# Mutating an antibody Fv against a DUF5666 protein

The target was a DUF5666 domain-containing protein from the bacterial candidate phyla, possibly just one domain of it. The site covered several strands and adjoining loops, with basic side chains beside a less polar patch. Every structure and outcome here was computed, and nothing was measured.

Target: MTAGVALLLGMFVTADAASVRVRCEKRADRSKISVDGNDLAAGSYTATATSGASSVTAAAKNAVGDEVEFDFDSNANDVAAGATSIPASFIQGNAVTGSIINASGQTVASSTVGCRVKN

Starting Fv: VH: QVQLQESGPGLVKPSQTLSLTCTVSAYSITSKYDYNWIRQHPGKGLEWIGYIYYDGDPYYNPSLKSRVTISRDTSKNQFSLKLSSVTAADTAVYYCARDYNNKVFDSWGQGTTLTVSS VL: DIQMTQSPSSLSASVGDRVTITCRASQNIIMFVAWYQQKPGKVPKPLIYSASTLQSGVPSRFSGSGSGTDFTLTISSLQPEDVATYFCHQTLGSGSTFGAGTKLELK

Co-folded model of the target and the binder:
Amino acid sequence: MTAGVALLLGMFVTADAASVRVRCEKRADRSKISVDGNDLAAGSYTATATSGASSVTAAAKNAVGDEVEFDFDSNANDVAAGATSIPASFIQGNAVTGSIINASGQTVASSTVGCRVKN
Amino acid sequence: QVQLQESGPGLVKPSQTLSLTCTVSAYSITSKYDYNWIRQHPGKGLEWIGYIYYDGDPYYNPSLKSRVTISRDTSKNQFSLKLSSVTAADTAVYYCARDYNNKVFDSWGQGTTLTVSS
Amino acid sequence: DIQMTQSPSSLSASVGDRVTITCRASQNIIMFVAWYQQKPGKVPKPLIYSASTLQSGVPSRFSGSGSGTDFTLTISSLQPEDVATYFCHQTLGSGSTFGAGTKLELK
């Protein structure tokens, strides 16, 4: 990797493009989505999850190292543990788009995936 | 680069339980990838057996579900297949593979041949 | 359970020919198809995912198309090293399903 891309911290660091891994699972009585950002610059981020006409945005939080994780769930225990609440019917067409959004409102990574159907 | 390697007995008698292990290198099996078992019967196509989700939950091919267990050992970075009550119809090459983001199996082991013989 | 019907089961073609292999899904799978190449005695190698996205390192003569239920793998100009069996793979459902394969040979 070339020098000069990321000199702000007095250490040479090769910058990778931000990326996202999206996972989703649909059950008859549950929708579960994770949107995990990687290779992120330091700062605050949020995520959106979109399925069909439905969309939800998580509360912002700071990256830890170069990563941030967002969970969306219809299960009350997981919401109590910090997941963003979504209805059990949120996932439509067994597909989800997850996006990581920086403090300036820019989408820095996005991916569309098929969901696993359990039961 | 992730590397996967199957290990197992090669030969199993009818009615016994097949046990195979896949050792994963370069990545933790608790990172957000799914790990799959696939088999290929002699001269035939590919049959998906099941996978283990990165959180440890298994999913199985409905046609095999009654005979299959997939599990993992995170301390050894391994996941395993048990297939009970085997018959000659279970003779195949067995592969383990990593799923890239629910889109494609991007890394495969080299396969291990299982023969079920009386 | 989503069935993948792959055709033809085999074909012969000459170097330089355009080759087309199809898969039909038993229900709408949007774009969730992958394609693999398997040479004799070797493991399957990914070619294409999400119907049309080329895997890194795969020659540009390979392309994929389709959505919904009908999907196509195309080799624009067949090369001798493309002799293999090709499989489609649906990735939408609760489990993976593969087509039966297409054996491609040189004339």

Numbering is sequential along each chain. Binder residues are labelled VH or VL, and unlabelled ones belong to the target. Each variant was built on, and compared with, the baseline, meaning the best design up to that point.

## Histidine in place of VH Tyr54, proline in place of VH Asn101, serine in place of VL Gly93

The binder with these three mutations was predicted to bind far less avidly than the starting design. VH Tyr54 had rested against Arg23, while the other two positions only grazed the target. The variant could not be placed reliably, so no single mutation could be blamed.

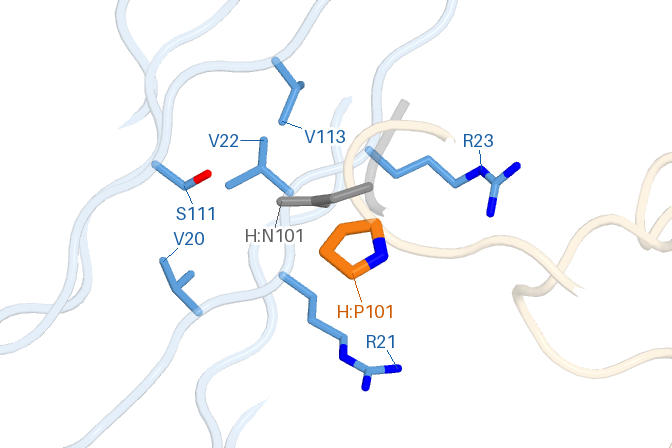
Proline in place of VH Asn101 near Arg21, Val22 and Val113, with the old side chain gray, the new one orange and the target blue. Throughout, dashed lines are the polar contacts of just the one model drawn; the description keeps to bonds found in a majority of the models.

## Glutamate in place of VH Asp34

Following the change to glutamate, predicted binding was about as strong as before. The aspartate had formed a salt bridge with Arg23, and the longer acid reached Arg116 as well. Either seemed to suit these arginines, and the baseline stayed.

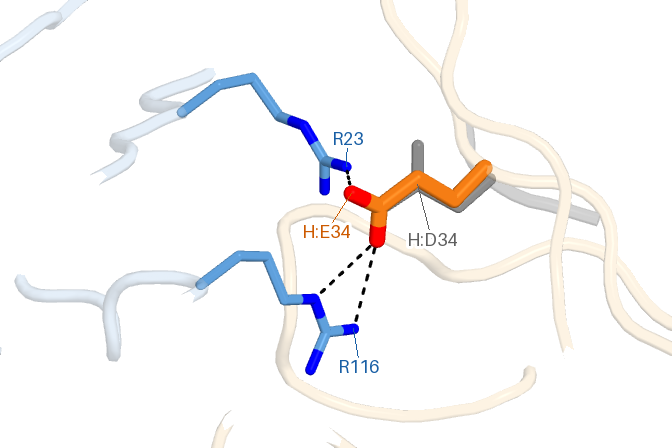
Glutamate in place of VH Asp34, with Arg23 and Arg116.

## Threonine in place of VH Tyr33

Threonine here improved predicted binding and entered the baseline. The tyrosine had leaned on Arg21, whereas threonine hardly met it. Elsewhere, VH Lys32 gained a salt bridge with Asp71, and VH Asp57 gained one with Arg27. Removing the ring may have let the loops settle more favorably.

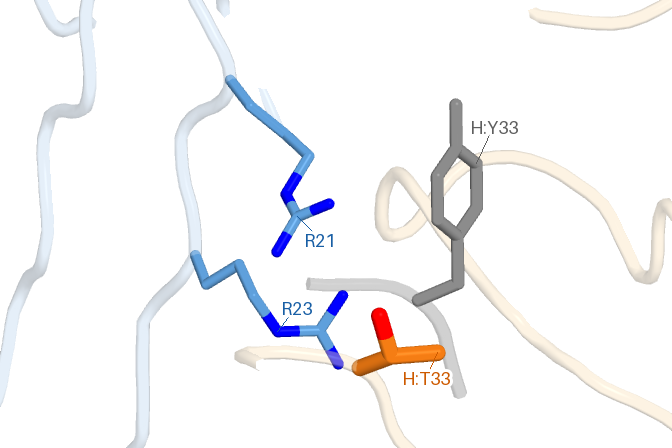
Threonine in place of VH Tyr33, with Arg21 and Arg23.

## Asparagine in place of VH Tyr27, alanine in place of VH Asp34, aspartate in place of VL Ser94

Together, these mutations seemed highly unfavorable to predicted binding. In the baseline, VH Tyr27 hydrogen-bonded to Arg21, VH Asp34 paired with Arg23 and Arg116, and VL Ser94 bonded to the Val117 backbone. No trustworthy pose emerged. Losing the acid between the arginines was a plausible cause, though it was not tested alone.

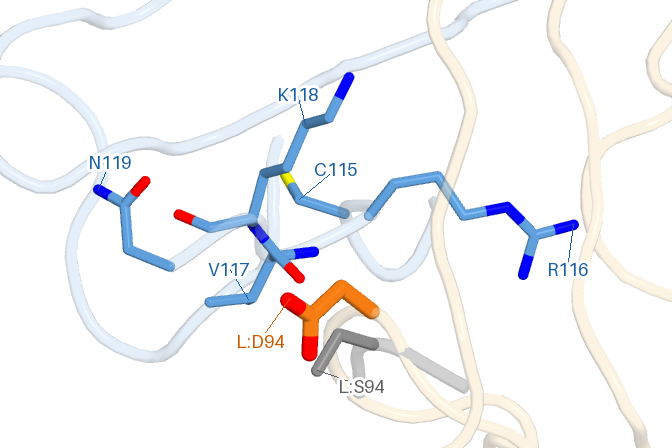
Aspartate in place of VL Ser94, overlaid on the earlier design's pose, near Arg116, Val117 and Lys118.

## Phenylalanine in place of VL Leu92

Phenylalanine appeared to impair binding in the model and was dropped. Both side chains lay against Asn94, but a backbone hydrogen bond with Cys115 gave way to one with Asn94. VH Asn102 also lost its hold on Arg23 and Val113, suggesting that the ring shifted the fit.

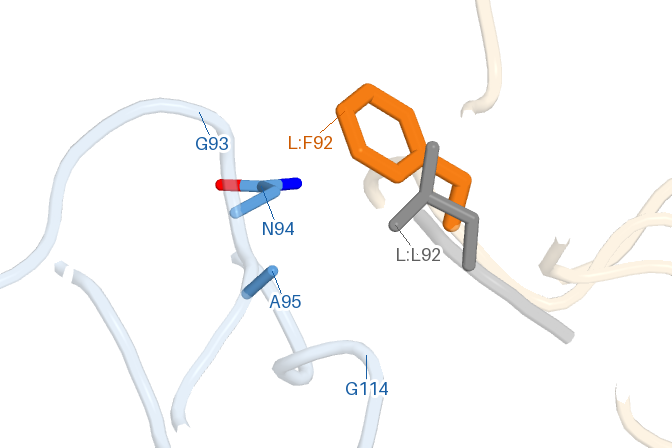
Phenylalanine in place of VL Leu92, with Gly93, Asn94 and Ala95.

## Tyrosine in place of VL Ser94

With this tyrosine, the binder was expected to bind much less avidly than the baseline. The ring still touched Val117 but lacked serine's hydrogen bond to its backbone. VH Asp99 and VH Tyr100 also lost backbone bonds to Arg23. A bulky residue probably fitted poorly this close to the target's main chain.

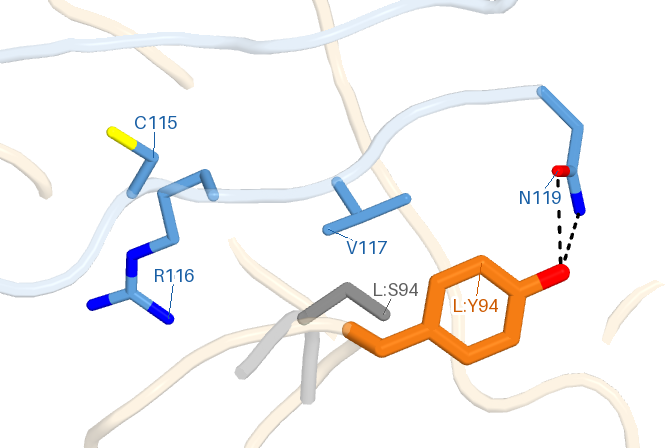
Tyrosine in place of VL Ser94, with Arg116 and Val117.

## Tryptophan in place of VH Asn101

After tryptophan went in, predicted binding was far weaker. Asparagine had only brushed the target, while the indole pressed against Val20 and Arg21. Despite some new contacts elsewhere, the flanking loop again lost its backbone bonds to Arg23. Filling this space apparently disturbed CDR-H3.

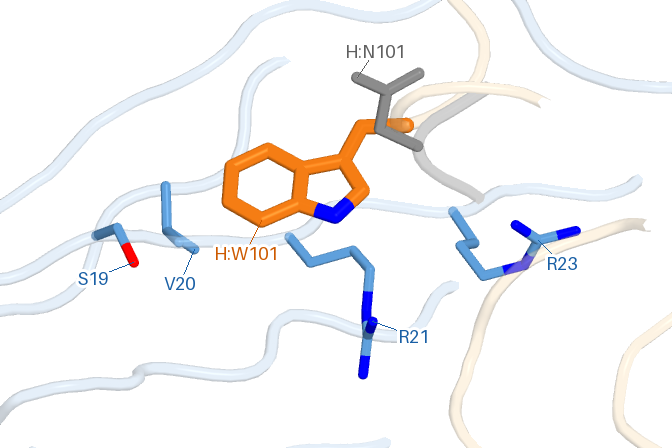
Tryptophan in place of VH Asn101, with Val20, Arg21 and Arg23.

## Asparagine in place of VL Phe32

This asparagine was instructive because it sharply impaired predicted binding. Phenylalanine had covered Ala95, Thr112, Val113 and Gly114, whereas asparagine just skimmed Thr112. The salt bridges from VH Asp34 to Arg116 and VH Asp57 to Arg27 also went. A small polar amide was likely a poor partner for this largely nonpolar patch.

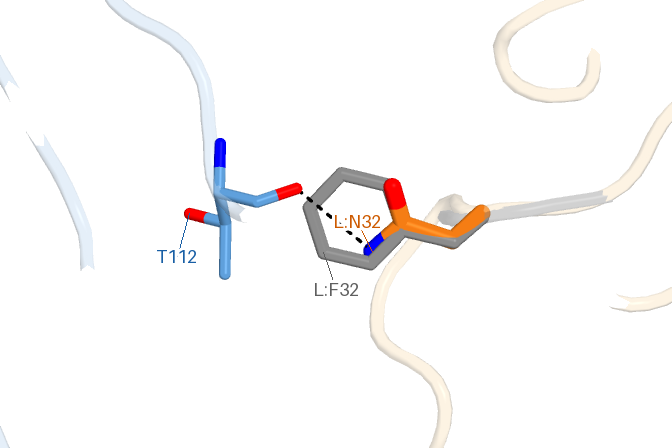
Asparagine in place of VL Phe32 beside Thr112, with the old binder overlaid on the new pose.

## Glycine in place of VH Asp99

Placed in the baseline, glycine seemed very unfavorable to computed binding. The aspartate had supplied a salt bridge to Arg116 and a backbone hydrogen bond to Arg23. The variant had no dependable pose, which could reflect the missing charge, a floppier loop, or both.

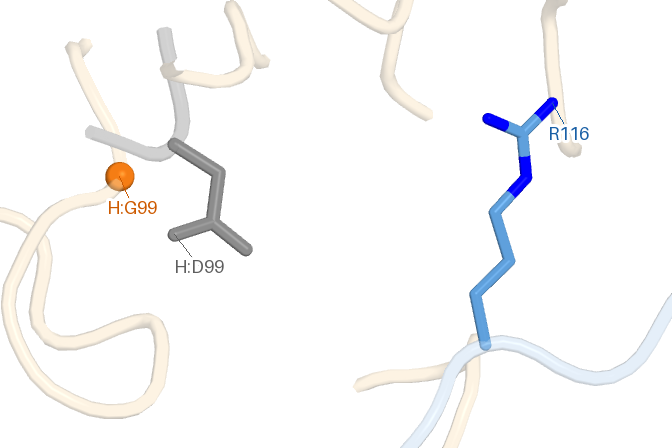
Glycine in place of VH Asp99, with Arg116.

## Tyrosine in place of VL Met31

Tyrosine here appeared to impair predicted binding severely. Methionine had nestled against Thr112, which the ring scarcely reached, and VH Lys32 lost contact with Asp36 and Glu69. The flexible chain may have followed this surface better than a rigid ring could.

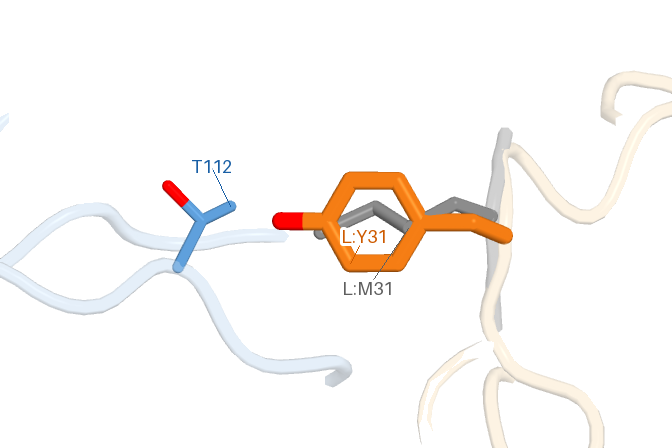
Tyrosine in place of VL Met31, with Thr112.

## Leucine in place of VL Phe32

The leucine variant was expected to bind more avidly and became the baseline. Leucine kept the packing on Thr112 and Val113 but gave up Ala95 and Gly114. Meanwhile, VH Thr33 gained a hydrogen bond to Arg21, and VH Tyr53 and VH Tyr59 settled against Arg116, although VH Lys32 lost some contacts. Taken with the asparagine result, this suggested that the position needed a hydrophobic side chain, but not an aromatic one.

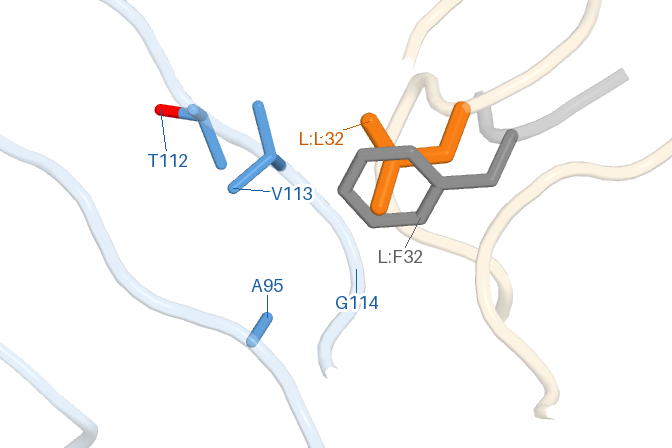
Leucine in place of VL Phe32, with Ala95, Thr112, Val113 and Gly114.

## Valine in place of VH Thr33

With valine substituted, modelled binding stayed about as strong, and threonine was kept. The similarly shaped valine could not make threonine's hydrogen bond to Arg21. Compact size therefore probably mattered more here than the hydroxyl.

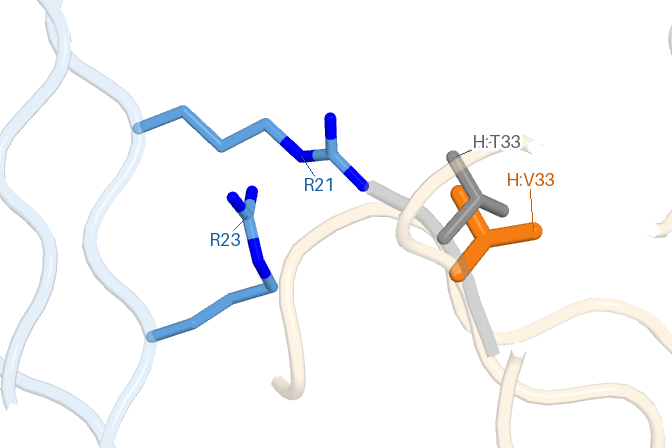
Valine in place of VH Thr33, with Arg21 and Arg23.

## Aspartate in place of VL Ser94

Tried alone, this aspartate hardly moved predicted binding and was not carried forward. It preserved the hydrogen bond to the Val117 backbone and added contact with Arg116. Unlike tyrosine, a short polar residue could apparently do serine's job. That made it a less likely culprit in the earlier triple variant, although the baseline had since changed.

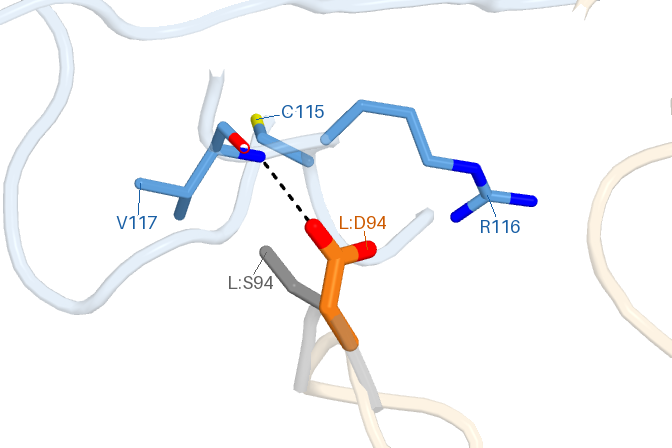
Aspartate in place of VL Ser94, with Cys115, Arg116 and Val117.

## Glutamate in place of VH Asp34, threonine in place of VH Pro58, aspartate in place of VH Tyr59

This combination seemed favorable to predicted binding and became the baseline. VH Glu34 bridged both Arg23 and Arg116, where aspartate had reached only Arg23 in the preceding baseline. VH Thr58 made a backbone hydrogen bond to Lys118, whereas proline had held no lasting contact. VH Asp59 lay against Lys118 but gave up tyrosine's contact with Arg116.

Extra negative charge plausibly suited this basic region. Glutamate alone had been neutral on the starting design, however, and the gain could not be assigned to any one mutation.

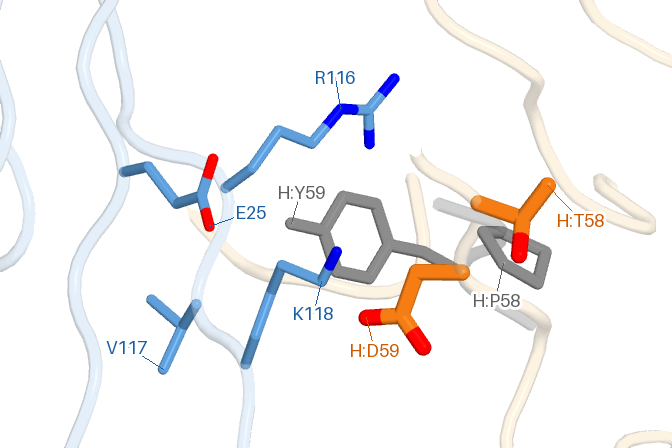
Aspartate in place of VH Tyr59 and threonine in place of VH Pro58, with Glu25, Arg116 and Lys118.

## Glycine in place of VH Glu34, valine in place of VH Thr58, isoleucine in place of VH Tyr100

These mutations appeared to impair predicted binding greatly and were discarded. Glycine lost the salt bridges to Arg23 and Arg116, and valine lost the backbone bond to Lys118. Isoleucine kept the backbone bond to Arg21 but not tyrosine's packing against it. VH Asn102 also let go of Arg23. The individual costs could not be separated.

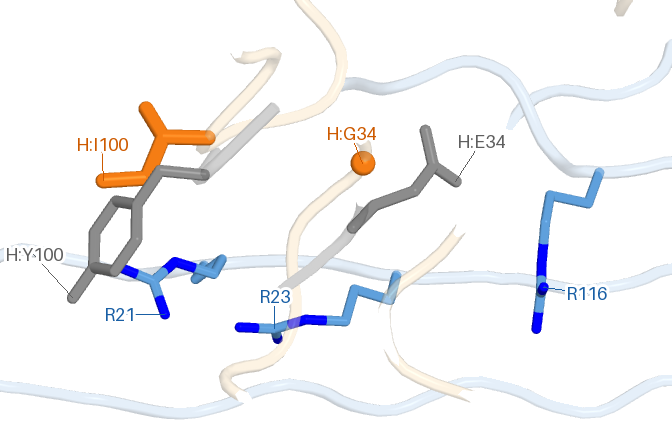
Isoleucine in place of VH Tyr100 and glycine in place of VH Glu34, with Arg21, Arg23 and Arg116.

## The best design and what the target wants

The best design carried VH Thr33, VH Glu34, VH Thr58, VH Asp59 and VL Leu32. It was predicted to bind far better than the start, with a confidently modelled interface.

Final Fv: VH: QVQLQESGPGLVKPSQTLSLTCTVSAYSITSKTEYNWIRQHPGKGLEWIGYIYYDGDTDYNPSLKSRVTISRDTSKNQFSLKLSSVTAADTAVYYCARDYNNKVFDSWGQGTTLTVSS VL: DIQMTQSPSSLSASVGDRVTITCRASQNIIMLVAWYQQKPGKVPKPLIYSASTLQSGVPSRFSGSGSGTDFTLTISSLQPEDVATYFCHQTLGSGSTFGAGTKLELK

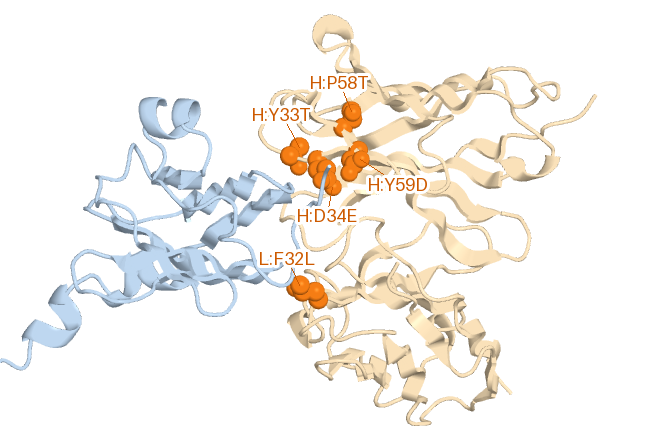
The whole final complex, with the target pale blue, the binder pale orange and side chains that differ from the start as orange spheres.

The predictions favored acids facing the target's basic residues: VH Glu34 between Arg23 and Arg116, and VH Asp57 and VH Asp59 beside Lys118, though VH Asp57 also sat near the like-charged Glu25. Basic VH Lys32 paired with Asp36. VH Tyr51, VH Tyr53 and VH Tyr100 lay against Arg116, Arg23 and Arg21 respectively, while VH Asn102 and VH Lys103 supplied hydrogen bonds to the strands.

On the less polar side, the models favored nonaromatic hydrophobic residues, with VL Met31 and VL Leu32 on the Thr112 and Val113 patch and VL Leu92 against Asn94. They also preferred a compact side chain at VH 33 and a short polar one at VL 94.

The predictions argued against rings at VH 101 and VL 31, 92 and 94, asparagine at VL 32, and glycine at VH 99. Removing the acid at VH 34 also looked risky, although that was only tried alongside other mutations.